# Fitting a minibinder to a C-deglycosylation enzyme beta subunit

The target is the beta subunit of a C-deglycosylation enzyme from Sphingomonadales, possibly just one domain of it: MFDKYILVDGSLRETADGFAFDAMLGYYRGLGLSMIEDLVVSIDGDPVSRDAISFDEGKGPITLDDMEQAYDRRWPFGNKATIAVKRPEALGAGDHQLSLKEVLRISYLPFPLVAEDSKMLTLAPTAAA

The starting binder is a 63-residue miniprotein with three helices: QSLAEMMVEQALQNFGSPRAFKEMFEKYMQIEIDAMGEEESEEKKYMKAFKRDVVQRLEEIIQ

The site on the target centers on a loop from Gly26 to Gly30 and a stretch from Ser107 to Glu116, which begins as a loop and ends as a strand. Phe77 and the target's N-terminus lie close by. Both stretches mix aromatic and other nonpolar side chains, and Arg29 adds a positive charge.

Every structure and outcome here is a computed prediction, and none rests on a binding measurement. Each step mutates the binder and is compared with the running best, which at first is the starting design.

## Helices 2 and 3 against the target's loops

Step 1. What does M47Y do in helix 3?

Result: The design ranks higher and becomes the running best. The binder's Met47 lies against target Tyr28 alone, while Tyr47 spreads across Tyr27, Tyr28 and Arg29 and hydrogen-bonds to Tyr27. Binder Phe50 also reaches target Tyr27, although binder Tyr46 loses touch with target Met1. A broad ring probably covers this aromatic loop better than a slender methionine.

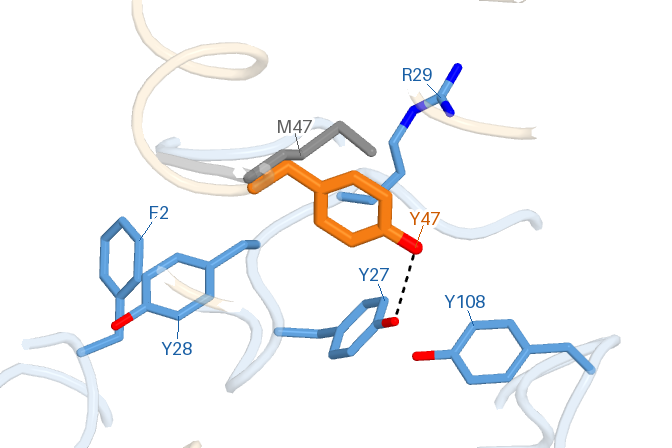
M47Y beside target Tyr27, Tyr28 and Arg29, with the old side chain gray, the new one orange and target residues blue. The close-ups each come from a single predicted structure, whose polar contacts are dashed; some don't hold up in repeat predictions, and the text doesn't count them.

Step 2. How does F21H/F25Y/E43Y fare?

Result: It ranks far lower and is set aside. In the running best, binder Phe21 rests on target Leu109 and Phe111, and Phe25 on target Tyr108. Binder Glu43 forms a salt bridge with target Arg29 and a hydrogen bond to the Gly30 backbone. The variant has no reliable placement on the target, and either the added polarity in helix 2 or the lost charge could be responsible.

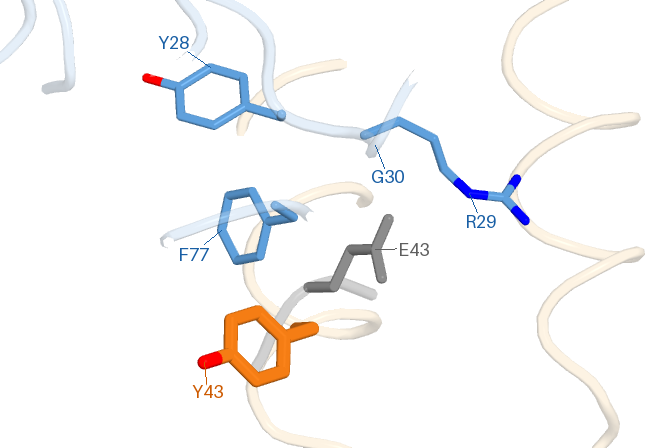
E43Y laid onto the earlier design's pose, near target Arg29, Gly30 and Phe77.

Step 3. What happens with F21A alone?

Result: Binding is predicted to be far worse, so Phe21 stays. Alanine leaves only a methyl group where the ring meets target Leu109 and Phe111, and the complex is no longer modelled with confidence. This single change suggests that the hydrophobic patch needs a large partner, though the ring may also support the binder's own fold.

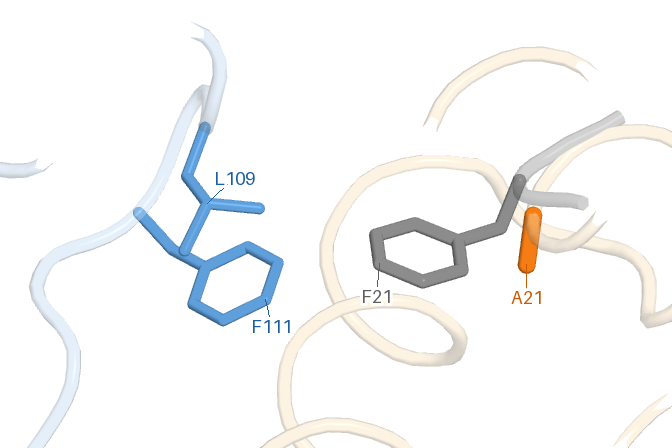
F21A laid onto the earlier design's pose, facing target Leu109 and Phe111.

## Helix 1 and the surroundings of target Arg29

Step 4. What is the effect of L3F/A11F/E32R/E43R?

Result: The combination is predicted to impair binding severely and is dropped. Binder Leu3 normally nestles against target Gly26, Tyr27 and Tyr28, while Ala11 just grazes target Phe111. Glu32 hydrogen-bonds to target Ser107 and leans on Tyr108. No dependable pose emerges. The new rings may crowd helix 1, or the arginines at 32 and 43 may repel target Arg29.

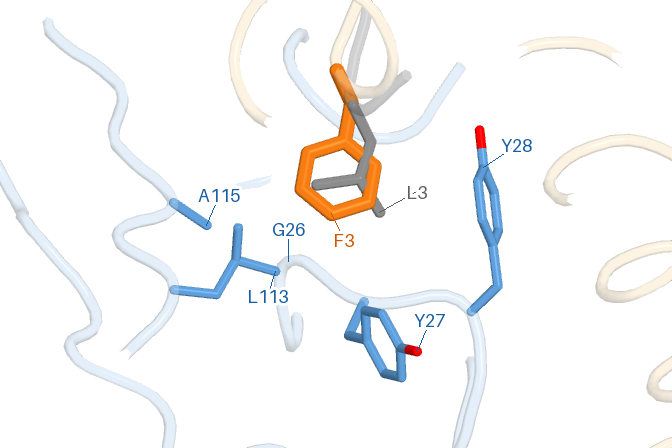
L3F laid onto the earlier design's pose, beside target Gly26, Tyr27 and Tyr28.

Step 5. Where does M24K/M36F/E42K/Y47F rank?

Result: It ranks far below the running best and is discarded. Binder Met24 skims target Tyr108 and Pro110, Glu42 skims target Phe77, and Met36 lies along target Arg29. Phe47 lacks the hydroxyl that tyrosine can use for hydrogen bonding. With the variant's position uncertain, the loss cannot be pinned on any one mutation.

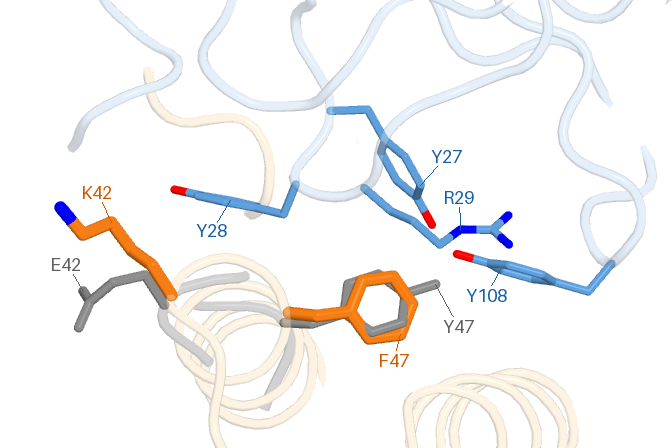
Y47F and E42K, shown with target Tyr27, Tyr28, Arg29 and Tyr108.

Step 6. What about M36R, in the loop after helix 2?

Result: This design is predicted to bind much worse, and Met36 is kept. Methionine offers a neutral, flexible surface to target Arg29. Arginine would bring like charges together, a plausible reason why the variant finds no convincing way to dock.

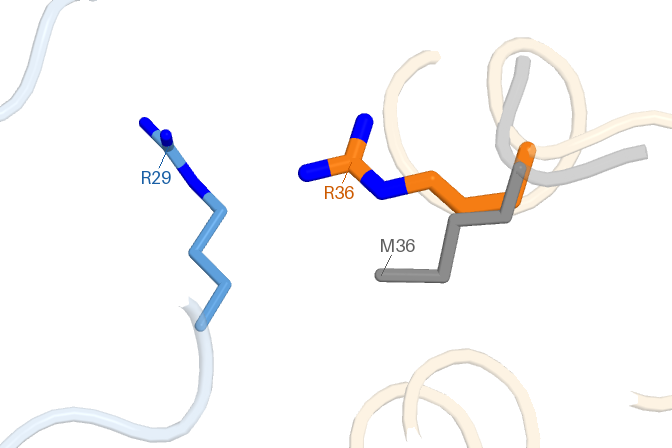
M36R next to target Arg29.

Step 7. How does the design respond to L3E?

Result: It ranks far lower, so Leu3 remains. Leucine's nonpolar tip fits against target Gly26, Tyr27 and Tyr28, whereas the glutamate variant has no trustworthy pose. Burying a carboxylate there would probably mean shedding water without gaining a compensating charge.

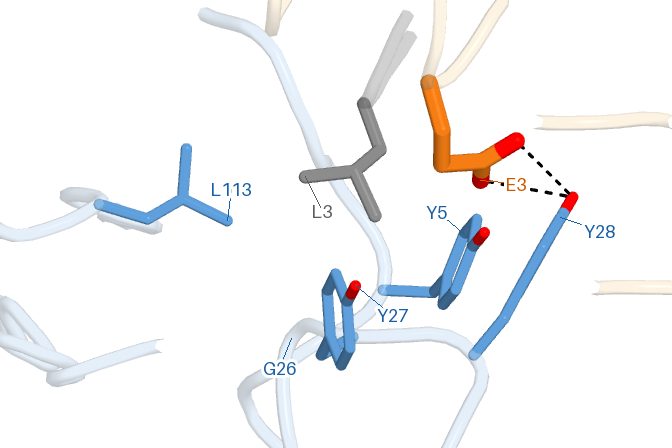
L3E beside target Gly26, Tyr27, Tyr28 and Leu113.

## The target's strand and its tyrosines

Step 8. What comes of Q10S/M24V/E32Q?

Result: Predicted binding is greatly impaired, and the running best stands. Binder Gln10 reaches the target's strand and hydrogen-bonds to the Val114 backbone, a distance serine may be too short to span. The variant also shortens the lightly engaged Met24 and neutralizes Glu32, the partner of target Ser107. Its placement is too doubtful to separate these effects.

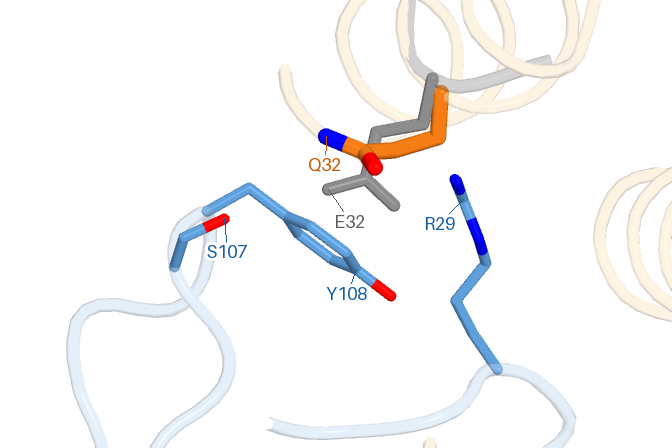
E32Q laid onto the earlier design's pose, with target Arg29, Ser107 and Tyr108.

Step 9. How does M6L/F50E compare?

Result: It ranks much lower and goes no further. Binder Met6 only brushes target Val114 and Glu116, while Phe50 sits against target Tyr27 and Tyr28. Trading that ring for a charge looks costly, but the variant cannot be placed with confidence and M6L may contribute.

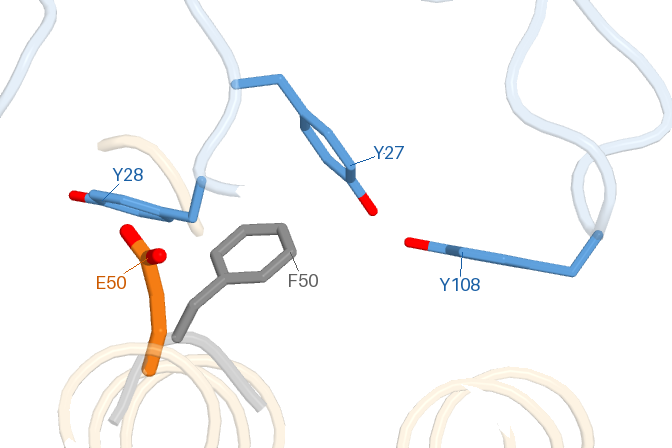
F50E laid onto the earlier design's pose, near target Tyr27, Tyr28 and Tyr108.

Step 10. What does L3M/M7F/Y47F/A49E do?

Result: The variant is predicted to bind far worse and is left behind. Binder Met7 fits against target Leu109 and Leu113, where a rigid ring may be hard to accommodate. Leu3 and Tyr47, both on the target's Tyr27 loop, change too, as does Ala49, which has no lasting target contact. No credible complex is available to tell the causes apart.

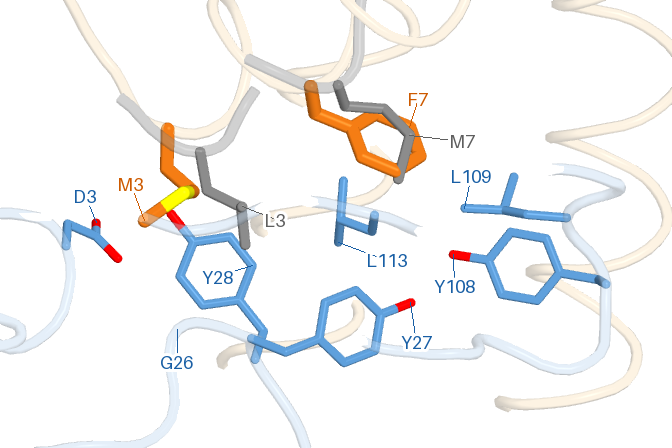
L3M and M7F, shown with target Tyr27, Tyr28, Leu109 and Leu113.

Step 11. What happens with E32D, which shortens the side chain by one carbon?

Result: The design ranks lower, and Glu32 stays. Asp32 gains a salt bridge with target Arg29 but gives up glutamate's hydrogen bond to Ser107 and its contact with Tyr108. The longer side chain's reach to that loop seems to be worth more than the new ion pair.

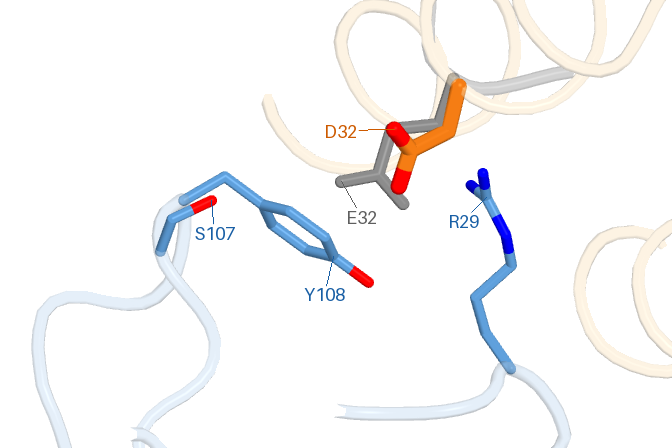
E32D among target Arg29, Ser107 and Tyr108.

## The two ends of helix 1

Step 12. How does Q1Y/A11R/M24W fare?

Result: It is predicted to impair binding sharply and is not kept. Binder Gln1 makes no persistent contact, Ala11 sits just within reach of target Phe111, and Met24 is at the fringe of target Tyr108 and Pro110. The variant does not settle into a reliable pose. Light contact need not mean spare room, and arginine or tryptophan may simply be too big.

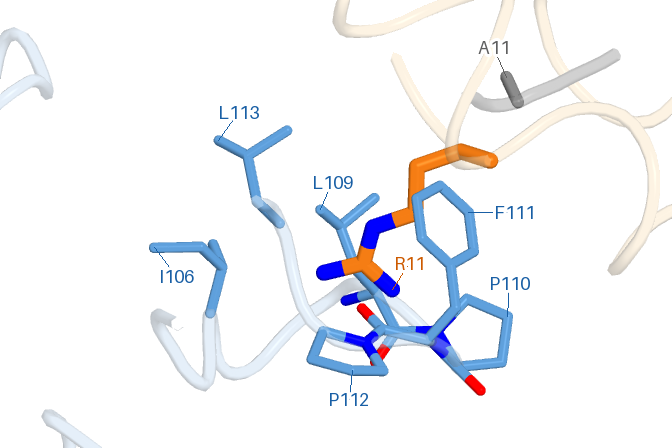
A11R laid onto the earlier design's pose, near target Leu109, Pro110, Phe111 and Leu113.

Step 13. What is the effect of S2T/M6L?

Result: The pair ranks far lower and is dropped. Binder Ser2 touches target Met1, and Met6 lies at the edge of the target's strand. These modest contacts do not explain why confidence in the complex collapses. M6L also appears in step 9, which makes it a suspect, but it is never tested alone.

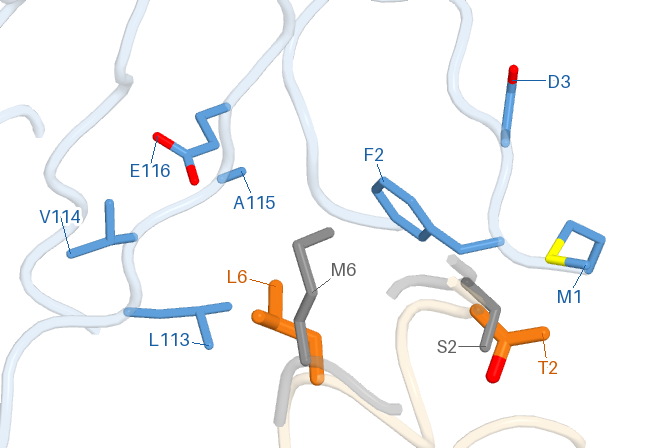
M6L and S2T, shown with target Met1, Val114, Ala115 and Glu116.

Step 14. Where does L3F/N14D/Y28N/E43K land?

Result: Predicted binding is much worse, so the running best is unchanged. Binder Asn14 contacts target Phe111, and the binder's own Tyr28 rests on target Tyr108. The variant charges the first, strips the ring from the second, enlarges Leu3 and reverses the charge of Glu43 beside target Arg29. Any of these could account for its uncertain placement.

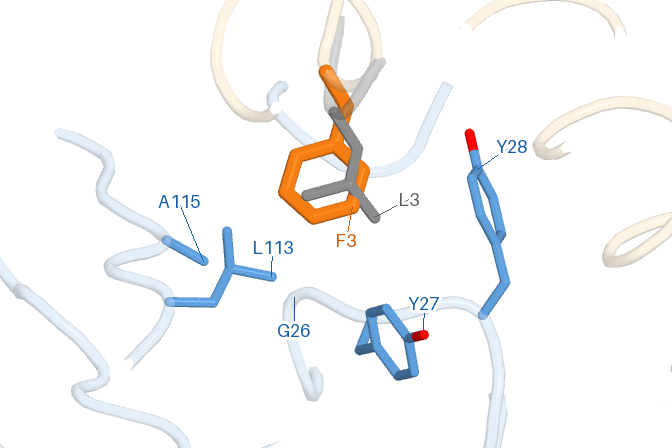
L3F laid onto the earlier design's pose, with target Gly26, Tyr27, Tyr28 and Leu113.

Step 15. What does F15Y/R52K bring?

Result: It ranks higher, and both mutations join the running best. Binder Tyr15 lies against target Pro110 just as phenylalanine does, preserving a favorable pairing of aromatic ring and proline. Neither arginine nor lysine at 52 keeps a contact with the target. The contacts leave the gain unexplained.

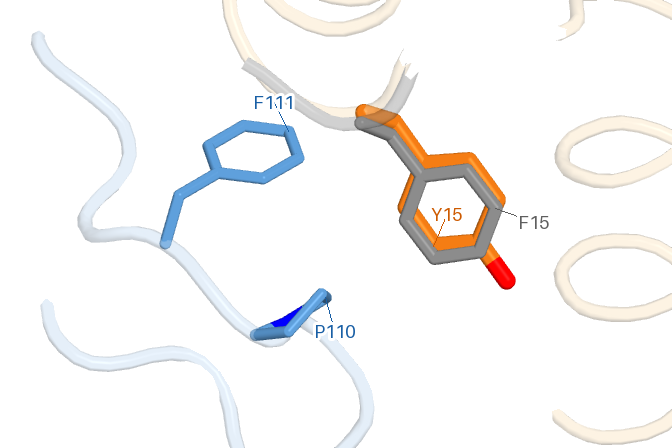
F15Y beside target Pro110 and Phe111.

## Binder position 47 and the outer surface

Step 16. How does E26Q/M29A/Y47F compare?

Result: It is predicted to improve binding, and all three mutations are carried forward. Binder Phe47 still covers target Tyr27, Tyr28 and Arg29, without the hydrogen bond. Ala29 gives up methionine's contact with target Tyr108, and position 26 stays clear of the target.

Elsewhere, binder Leu3 gains contact with target Asp3 and Met6 with target Glu116, while Glu32 exchanges its Ser107 hydrogen bond for an Arg29 salt bridge. A small shift in seating may explain the gain, though no single mutation can be credited. Y47F, also present in steps 5 and 10, is evidently tolerated in this setting.

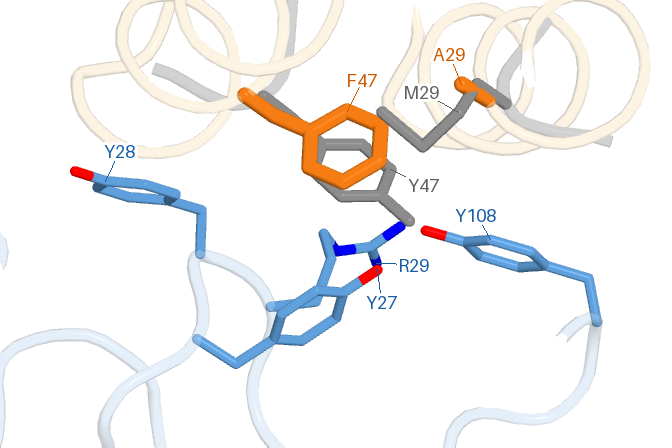
Y47F and M29A, shown with target Tyr27, Tyr28, Arg29 and Tyr108.

Step 17. What happens with A20E/F47Y?

Result: The design ranks lower, and neither mutation is kept. Binder Tyr47 covers the same loop as phenylalanine and adds a hydrogen bond to target Tyr108. Position 20 has no stable target contact before or after. However, binder Leu3 loses both its backbone hydrogen bond and its packing with target Asp3, which may outweigh the new bond.

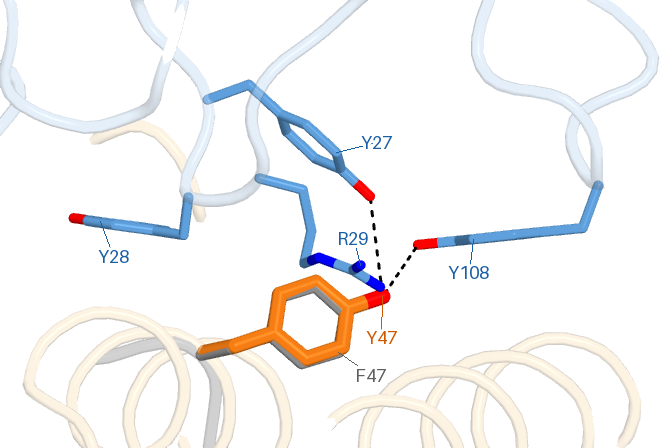
F47Y among target Tyr27, Tyr28, Arg29 and Tyr108.

Step 18. And what about R19K/S41R/K44R/F47Y?

Result: This variant is predicted to bind better and becomes the running best. Binder Tyr47 now hydrogen-bonds to both target Tyr27 and Tyr108, linking the site's two main stretches. Positions 19, 41 and 44 hold no lasting target contacts, but binder Glu40 takes over from Glu43 in pairing with target Arg29. Since F47Y accompanies a loss in step 17 and a gain here, it cannot take the credit alone.

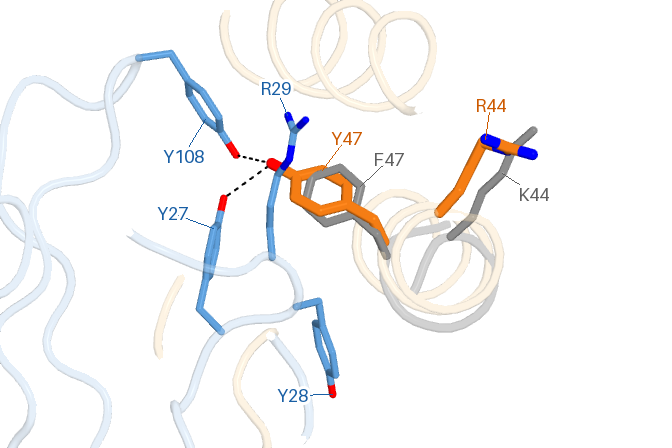
F47Y and K44R, shown with target Tyr27, Tyr28, Arg29 and Tyr108.

## The whole interface

The best design overall is the one from step 18: QSLAEMMVEQALQNYGSPKAFKEMFQKYAQIEIDAMGEEEREERKYYKAFKKDVVQRLEEIIQ

It carries F15Y/R19K/E26Q/M29A/S41R/K44R/M47Y/R52K, ranks far higher than the start and has a confidently predicted interface.

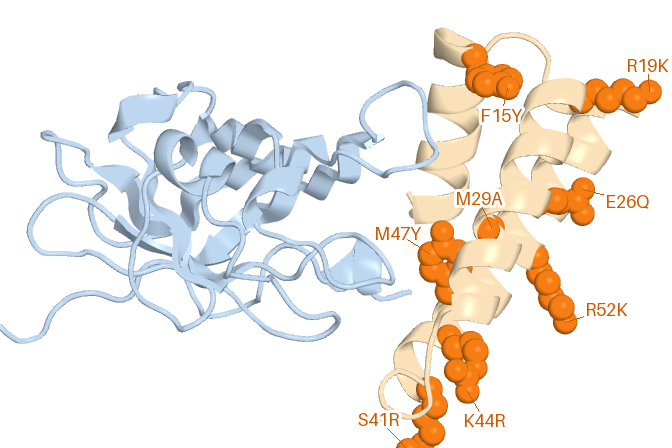
The final complex, with the target pale blue, the binder pale orange and side chains that differ from the start as orange spheres.

## What this target wants from a binder

The predictions favor an aromatic ring at binder position 47, spread across target Tyr27, Tyr28 and Arg29. Tyrosine ranks above methionine, while the choice between tyrosine and phenylalanine is unresolved. Single mutations also support a nonpolar Leu3 on the same target loop and a large hydrophobic Phe21 against target Leu109 and Phe111.

Other contacts persist in the best design without being tested individually. Binder Phe25 and Tyr28 meet target Tyr108, Tyr15 meets Pro110, and Tyr46 and Phe50 meet target Tyr28. Along helix 1, Met6 and Met7 supply flexible packing, Gln10 hydrogen-bonds to the target's Val114 backbone, and Asn14 touches target Phe111.

Around target Arg29, the predictions favor acidic or neutral partners: binder Glu32 and Glu40 for salt bridges, Met36 for packing, and Glu43 for the neighboring Gly30 backbone. At 32, glutamate is preferred to aspartate, probably because it also reaches target Tyr108.

The clearest things to avoid are a negative charge at 3, a tiny side chain at 21 and a positive charge at 36. Bulk at 11, substitutions at 24, leucine at 6 and positive charges at 32 or 43 also deserve caution, although they appear only in combinations that rank far lower.